Designing an antibody Fv against a Prevotellaceae acyl carrier protein

Target sequence: MERKELTEKVKECIKSSLSDVKAVDELNDDTPLIAEDGETGLFDNSLCVLEVTSGLVTEFEVDPAIFKKESFKNVATLVDTIEEALGKK

Starting Fv, with heavy (H:) and light (L:) chains each numbered sequentially and unprefixed residues referring to the target: VH: QVQLVESGPEMRKPGESLKISCKTSGYSIDDYDLAWVRQLPGKGLQWMGIIRPVFDIQRYHPSVQGHVTMSTDSSLTTAYLQWSSLKASDTGIYYCARGSEESILYVELESWGQGTLVTVSS VL: DIQLTQSPDSLAVSLGERATINCKSSQSLFQSYNGKNLLAWYQHKSGQPPKLLFFWATTRASGVSDRFSGSGSGTDFTLTIDNLQAEDVALYYCQHEYLGLLNFGQGTKLEIK

The two are predicted to dock like this:
């Protein structure tokens, strides 16, 4: 799967996983997810992190153990994590 | 060796505050999930809440949300469960437990504290 | 929301016989990414903390006697205790987690007949 297509699928999965949790605006590759040092990211509570992670595991059939704290820096780092896992299949 | 050692039994009256502790050793408290599980008189095991420190995840069972507070102190390698105002219905045994491995979505509780008896009566 | 229902609520079994405890989930616990079912079993003896018996439904935890076995898949799971011993008298629980919410079954009390 091309990186560009993967990125759009990840963005779609984020939006659908959060549809009952919070409104999600336009997503960019640098959209922060779990923010550091008091900044606000899209995943601003535990349920956001859990719902999106569960959705990604289901969509891409990946082991949740692939996700690390750094995976959730922004959309691009989340895509990096999934791209690496899919390349090992 | 992994150990979780809980604070001793507590006797309180309704409306009083209480903070019980779970001292951990043999692993880094910042690297593993920790849950609180209670057993009320005549009832089965009830999960109260879980902390996943790696991902800054914290969840409470709805029946105790807003009634109890979980916290950790990494420098003291200790987890805490705290009530600002106890009820008689809080009487029971309270266990801390550590997950068997790090996972963002799933935990089984491999290591358990010995339990803290909390008695709340007039 | 996933509900776990155990059966029976209690049972009495003669020493040396087989005890069978069932756990049924309201949704499948099967995970396609690893082929495992996310279900755990615990033993809770009076006066002791709970003890993990099985995880992934069928994987025995460290220090658990081979008289115990876990089986099942999807929504139906079984804990079996062969050659029942006096020390096996306890409450038994199945457990699953979904979105950070841990759910225990209601428990099954095992006694000597």
């Amino acid at each position: 799967m091309e990186r560009k297509e993967l990125t759009e699928k990840v963005k779609e999965c984020i939006k659908s996983s959060l549809s009952d949790v919070k409104a999600v605006d336009e997503l960019n590759d640098d959209t922060p997810l779990i923010a550091e040092d008091g900044e606000t990211g899209l995943f601003d509570n535990s349920l956001c992190v859990l719902e999106v992670t569960s959705g990604l595991v289901t969509e891409f059939e990946v082991d949740p153990a692939i996700f690390k704290k750094e995976s959730f820096k922004n959309v691009a780092t989340l895509v990096d994590t999934i791209e690496e896992a899919l390349g090992k299949k | 060796q992994v150990q979780l050692v809980e604070s001793g039994p507590e006797m309180r009256k309704p409306g009083e505050s209480l903070k019980i502790s779970c001292k951990t050793s043999g692993y880094s408290i910042d690297d593993y999930d920790l849950a609180w599980v209670r057993q009320l008189p005549g009832k089965g095991l009830q999960w109260m809440g879980i902390i996943r420190p790696v991902f800054d995840i914290q969840r409470y069972h709805p029946s105790v949300q807003g009634h109890v507070t979980m916290s950790t102190d990494s420098s003291l390698t200790t987890a805490y469960l705290q009530w600002s105002s106890l009820k008689a219905s809080d009487t029971g045994i309270y266990y801390c437990a550590r997950g068997s491995e790090e996972s963002i979505l799933y935990v089984e509780l491999e290591s358990w504290g010995q339990g803290t008896l909390v008695t709340v009566s007039s | 929301d996933i509900q776990l229902t155990q059966s029976p609520d209690s049972l009495a079994v003669s020493l040396g016989e087989r005890a069978t405890i069932n756990c049924k989930s309201s949704q499948s616990l099967f995970q396609s990414y690893n082929g495992k079912n996310l279900l755990a079993w615990y033993q809770h003896k009076s006066g002791q903390p709970p003890k993990l018996l099985f995880f992934w439904a069928t994987t025995r935890a460290s220090g658990v006697s081979d008289r115990f076995s876990g089986s099942g898949s999807g929504t139906d799971f079984t804990l079996t205790i062969d050659n029942l011993q006096a020390e096996d008298v306890a409450l038994y629980y199945c457990q699953h987690e979904y979105l950070g919410l841990l759910n225990f079954g209601q428990g099954t009390k095992l006694e000597i007949k």

All structures and binding outcomes here come from computer prediction, and none has been measured.

Step 1. What does H:G99A do? This glycine in CDR-H3 has no lasting contact with the target. Result: A large loss is predicted against the parent sequence, which is kept. The variant cannot be placed reliably on the target. Contacts do not explain this, but the loop may need glycine's flexibility or have no room for a methyl group.

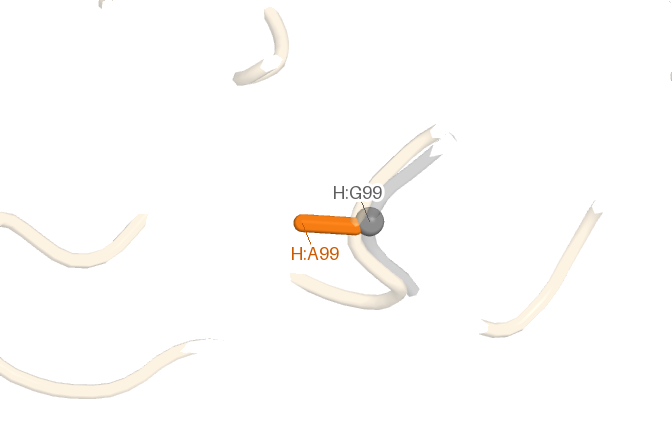
H:G99A, with no target residue near enough to draw; close-ups show old side chains in gray, new ones in orange and target residues in blue. Only one of the repeated predictions is pictured each time, with dashes for its possible hydrogen bonds; the text goes by what most predictions agree on, which may be fewer bonds.

Step 2. How does L:L99I compare with the parent sequence? The CDR-L3 leucine rests against the target's helical residues L50 and E51. Result: The replacement is expected to hurt and is dropped. Isoleucine keeps L50 but loses E51. It is the same size as leucine but branches closer to the backbone, which probably spoils the fit.

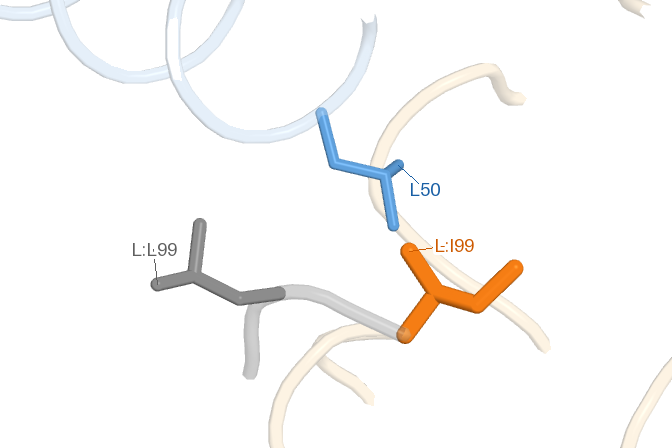
L:L99I beside target L50, with the old binder laid onto the new pose.

Step 3. What happens when H:F55W accompanies L:L99I? The phenylalanine, in CDR-H2, lies against target F67, K68, K69 and F72, while the leucine meets L50 and E51. Result: The pair gives a predicted loss, so the parent sequence stays. Tryptophan keeps the same partners, and isoleucine again misses E51. H:I57 and H:R59 also lose L50, and H:Q58 loses its backbone hydrogen bond to S46. The larger ring may displace the loop, though L:L99I is unfavorable even without it.

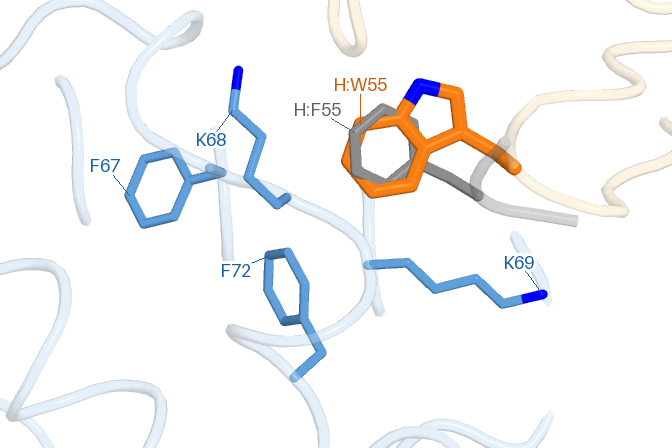
H:F55W with target F67, K68, K69 and F72.

Step 4. What is the effect of H:R59M? This CDR-H2 arginine leans on target L50. Result: It is expected to hurt greatly and is discarded. No dependable binding arrangement emerges. Methionine could in principle cover a leucine, so arginine's length or charged tip may matter, perhaps in organizing the binder or complementing an acidic target.

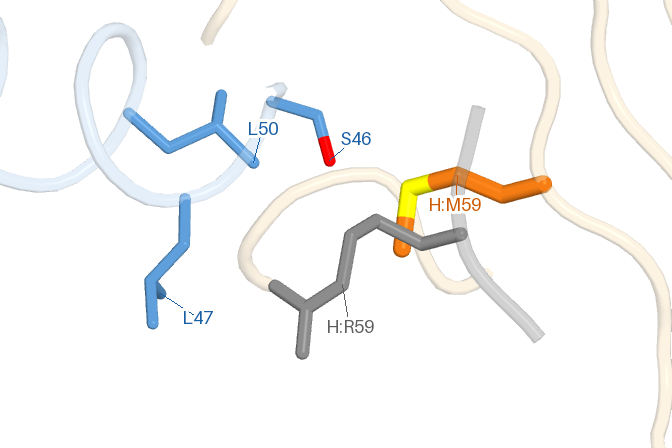
H:R59M near target S46, L47 and L50.

Step 5. How do H:I104L and L:L99I fare together? The CDR-H3 isoleucine sits among target V49, T53, P64 and F72, and the light-chain leucine touches L50 and E51. Result: The predicted loss is large, and neither is kept. The Fv's position becomes uncertain. Since L:L99I alone does less harm, H:I104L probably contributes, suggesting that this mostly hydrophobic patch is sensitive to side-chain shape.

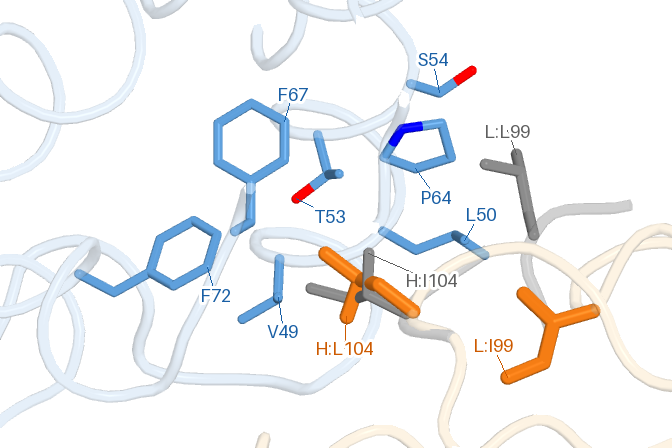
H:I104L and L:L99I with target V49, L50, T53, S54, P64, F67 and F72.

Step 6. What follows from H:I57S? In CDR-H2, this isoleucine contacts target S46 and L50. Result: The replacement is expected to hurt badly, and the parent sequence remains. The modelled complex is too uncertain to show new contacts. A small, polar serine probably cannot shield L50 from water as isoleucine does.

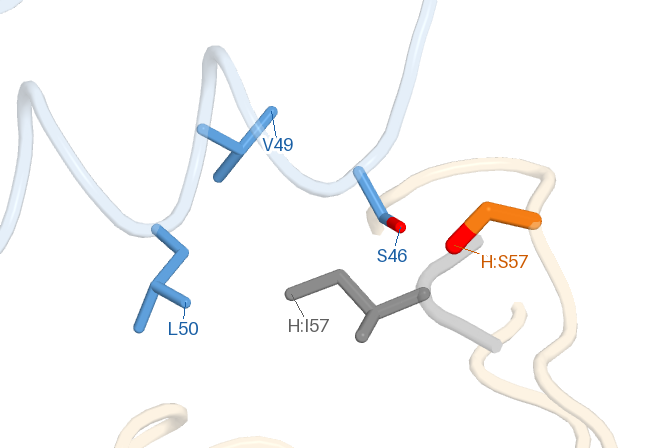
H:I57S near target S46, V49 and L50.

Step 7. What do H:V54I and H:R59Q do as a pair? Both are in CDR-H2, where the valine grazes target K69 and the arginine meets L50. Result: A large predicted loss rules out the pair. No reliable placement is found. As in step 4, a shorter, neutral residue replaces the arginine, which may be the cause, but the effect of H:V54I cannot be separated.

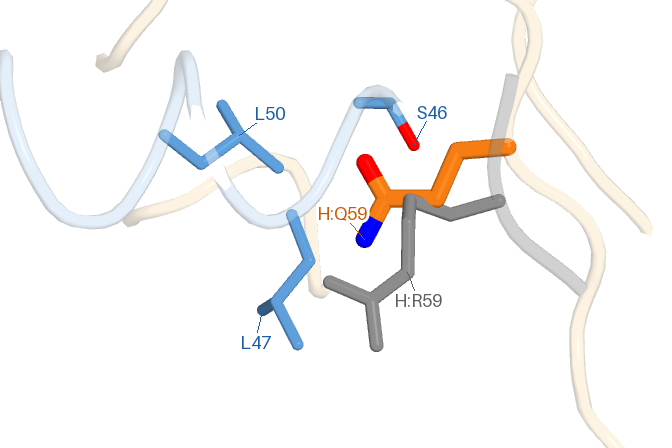
H:R59Q near target S46, L47 and L50.

Step 8. How does H:I104P change the prediction? The parent sequence's isoleucine reaches target V49, T53, P64 and F72. Result: Proline is expected to hurt and is set aside. It retains T53 and P64 but loses V49 and F72, while H:F55 loses K69. Its compact ring probably fills less of the patch and may also bend the loop differently.

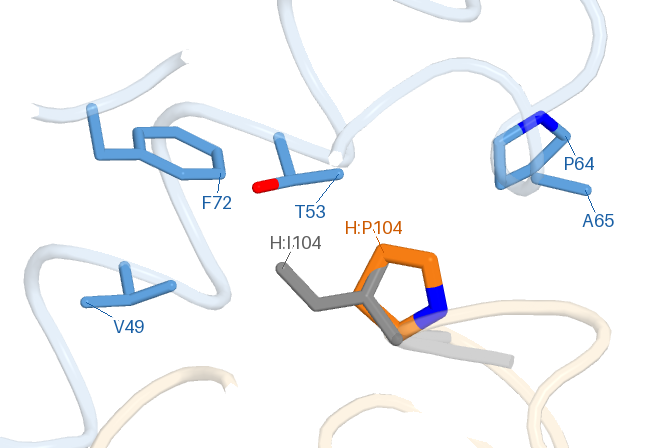
H:I104P with target V49, T53, P64, A65 and F72.

Step 9. What does L:Y33F do at the interface? This CDR-L1 tyrosine lies across target V57 and the loop-to-helix stretch V62, D63 and P64. Result: There is a predicted loss, so tyrosine stays. Phenylalanine keeps those partners and adds E61, so the contacts do not account for the outcome. The hydroxyl may suit this acidic edge better than a bare ring does.

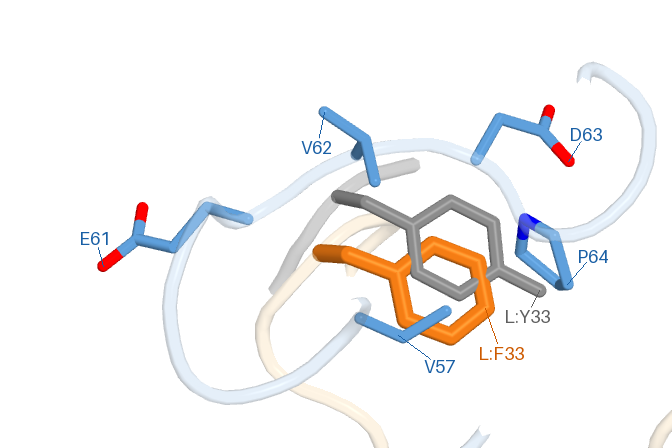
L:Y33F with target V57, E61, V62, D63 and P64.

Step 10. What comes of combining H:I104V with L:L99M? The isoleucine touches target V49, T53, P64 and F72, and the leucine touches L50 and E51. Result: Together they are expected to hurt severely, and both are dropped. The Fv has no well-defined place on the target. Valine is shorter and methionine more flexible than the residues they replace, so either could loosen the hydrophobic fit.

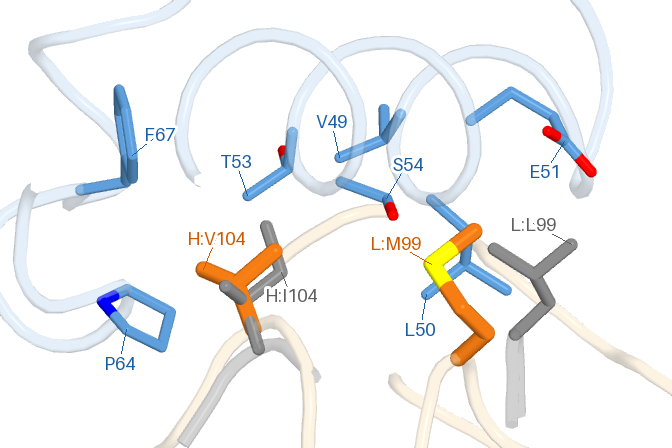
H:I104V and L:L99M with target V49, L50, E51, T53, S54, P64 and F67.

Step 11. What difference does L:S32M make? This CDR-L1 serine only brushes target E61. Result: Predicted binding is essentially unchanged, and the parent sequence is retained. Methionine settles against E61, and H:L105 in CDR-H3 picks up L50. A nonpolar side chain beside a charged loop residue probably has little to offer.

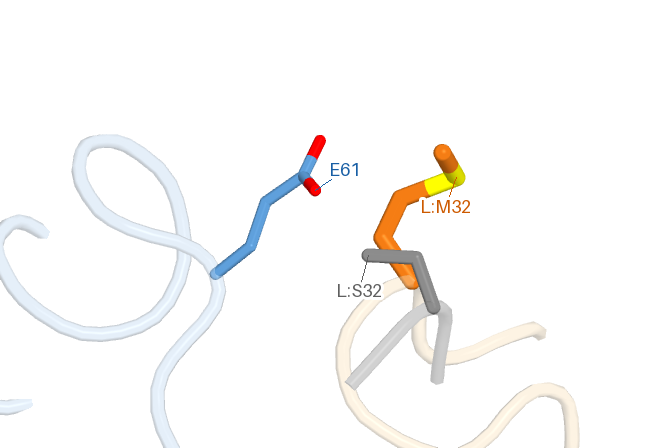
L:S32M beside target E61.

Step 12. What is the joint effect of H:V107N and L:Y98H? Neither the valine in CDR-H3 nor the tyrosine in CDR-L3 has a persistent target contact. Result: The pair is expected to help, and both replacements enter the parent sequence. Neither new residue engages the target steadily. H:L105 gains L50, but that also happens in step 11 without benefit. The effect may be indirect, through loop shape or pairing of the chains, and cannot be credited to either replacement alone.

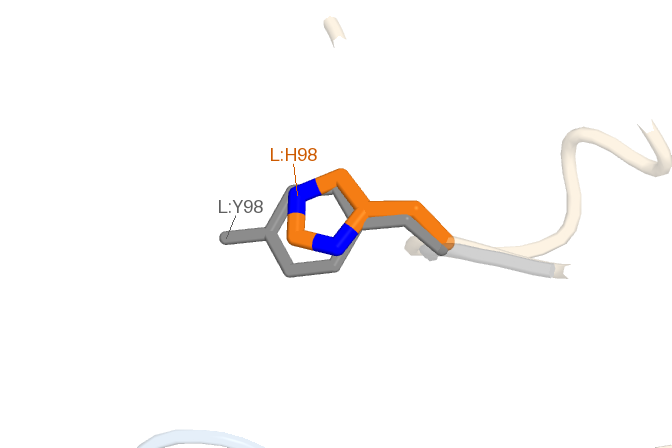
L:Y98H, with no target residue near enough to draw.

Step 13. How does the parent sequence respond to H:S103L with L:Y33F? The CDR-H3 serine skims target P64, and the tyrosine now contacts V57, E61, V62, D63 and P64. Result: The predicted loss is large, and neither is carried forward. No trustworthy arrangement is obtained. L:Y33F does less harm alone in step 9, so leucine may add to the loss, although that comparison involves the earlier parent sequence.

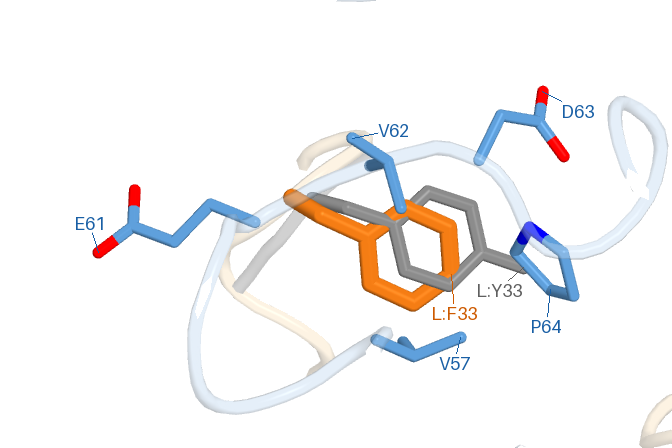
L:Y33F with target V57, E61, V62, D63 and P64.

Step 14. What does H:S103N do on its own? The serine has only a glancing contact with target P64. Result: A predicted gain brings it into the parent sequence, alongside H:V107N and L:Y98H. Asparagine makes fuller contact with P64. It probably supplies extra reach while remaining polar next to the target's D63, a property that the similarly sized leucine of step 13 lacks.

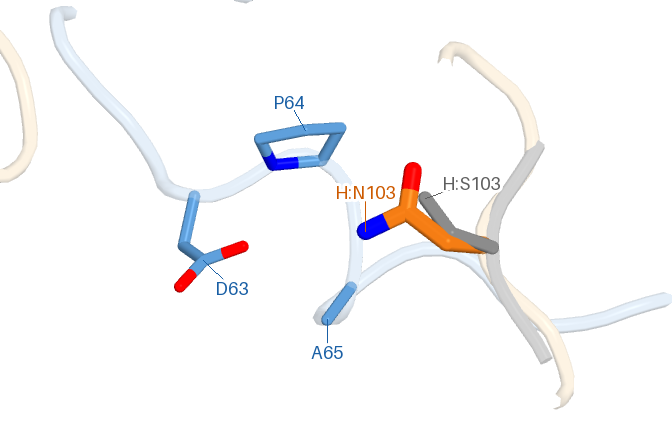
H:S103N with target D63, P64 and A65.

Step 15. What happens with H:R52I and H:Q58I together? In CDR-H2, the arginine lightly touches target L50, and the glutamine makes a backbone hydrogen bond to S46. Result: They are expected to hurt greatly, so the parent sequence stands. H:I52 still only grazes L50, and H:I58 has no lasting contact. H:F55 gains V49, but H:I104 loses F67 and F72, its partners in this parent sequence. One or both branched side chains may reshape the loop, breaking the hydrogen bond and shifting the Fv.

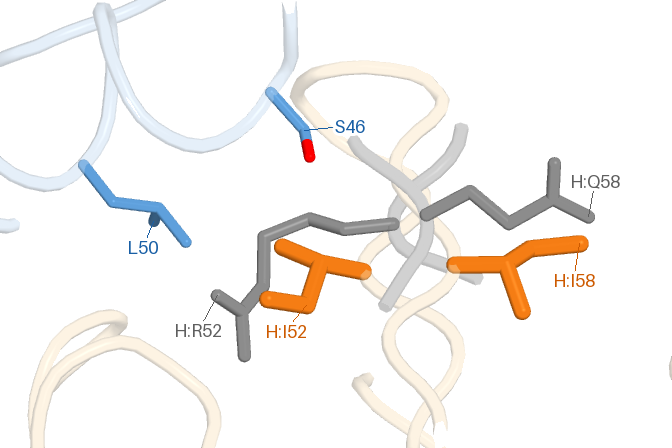
H:Q58I and H:R52I with target S46 and L50.

The best design overall comes from step 14 and carries H:S103N, H:V107N and L:Y98H. It is predicted to bind better than the starting Fv, with moderate confidence in its interface.

Final sequence: VH: QVQLVESGPEMRKPGESLKISCKTSGYSIDDYDLAWVRQLPGKGLQWMGIIRPVFDIQRYHPSVQGHVTMSTDSSLTTAYLQWSSLKASDTGIYYCARGSEENILYNELESWGQGTLVTVSS VL: DIQLTQSPDSLAVSLGERATINCKSSQSLFQSYNGKNLLAWYQHKSGQPPKLLFFWATTRASGVSDRFSGSGSGTDFTLTIDNLQAEDVALYYCQHEHLGLLNFGQGTKLEIK

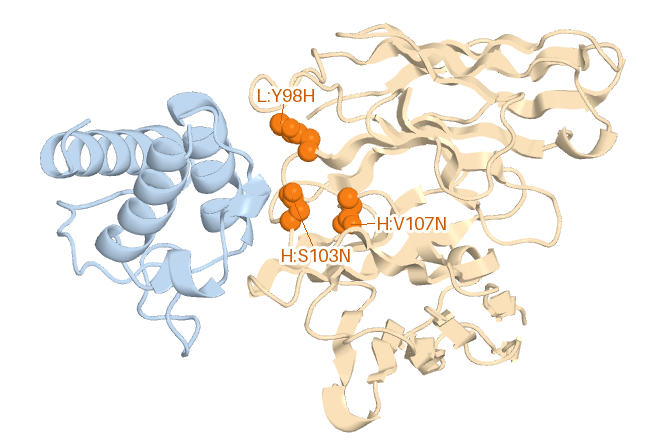
The final complex, with the target in pale blue, the binder in pale orange and side chains that differ from the start as orange spheres.

What does this target want from a binder? The predictions favor closely fitted hydrophobic side chains over its helical surface. In the final model, H:I104 meets T53, F67 and F72, while H:L105 spans T53, S54, V57 and P64. H:F55 lays an aromatic ring against F67, K68, K69 and F72. Target L50 is shared by H:I57, H:R59 and L:L99, where isoleucine, arginine and leucine respectively are favored over the alternatives tried. Next to these, H:Q58 holds a backbone hydrogen bond to S46.

Around target P64, the predictions favor some polarity, with asparagine at H:103 and tyrosine at L:33. Away from direct contact, they favor glycine at H:99 and the pairing of H:N107 with L:H98.

They argue against shrinking H:I57 to serine, putting proline at H:104, removing the arginine at H:59 or introducing isoleucines at both H:52 and H:58. Even conservative replacements such as L:L99I and L:Y33F bring predicted losses, and an added contact at target E61 brings no predicted gain.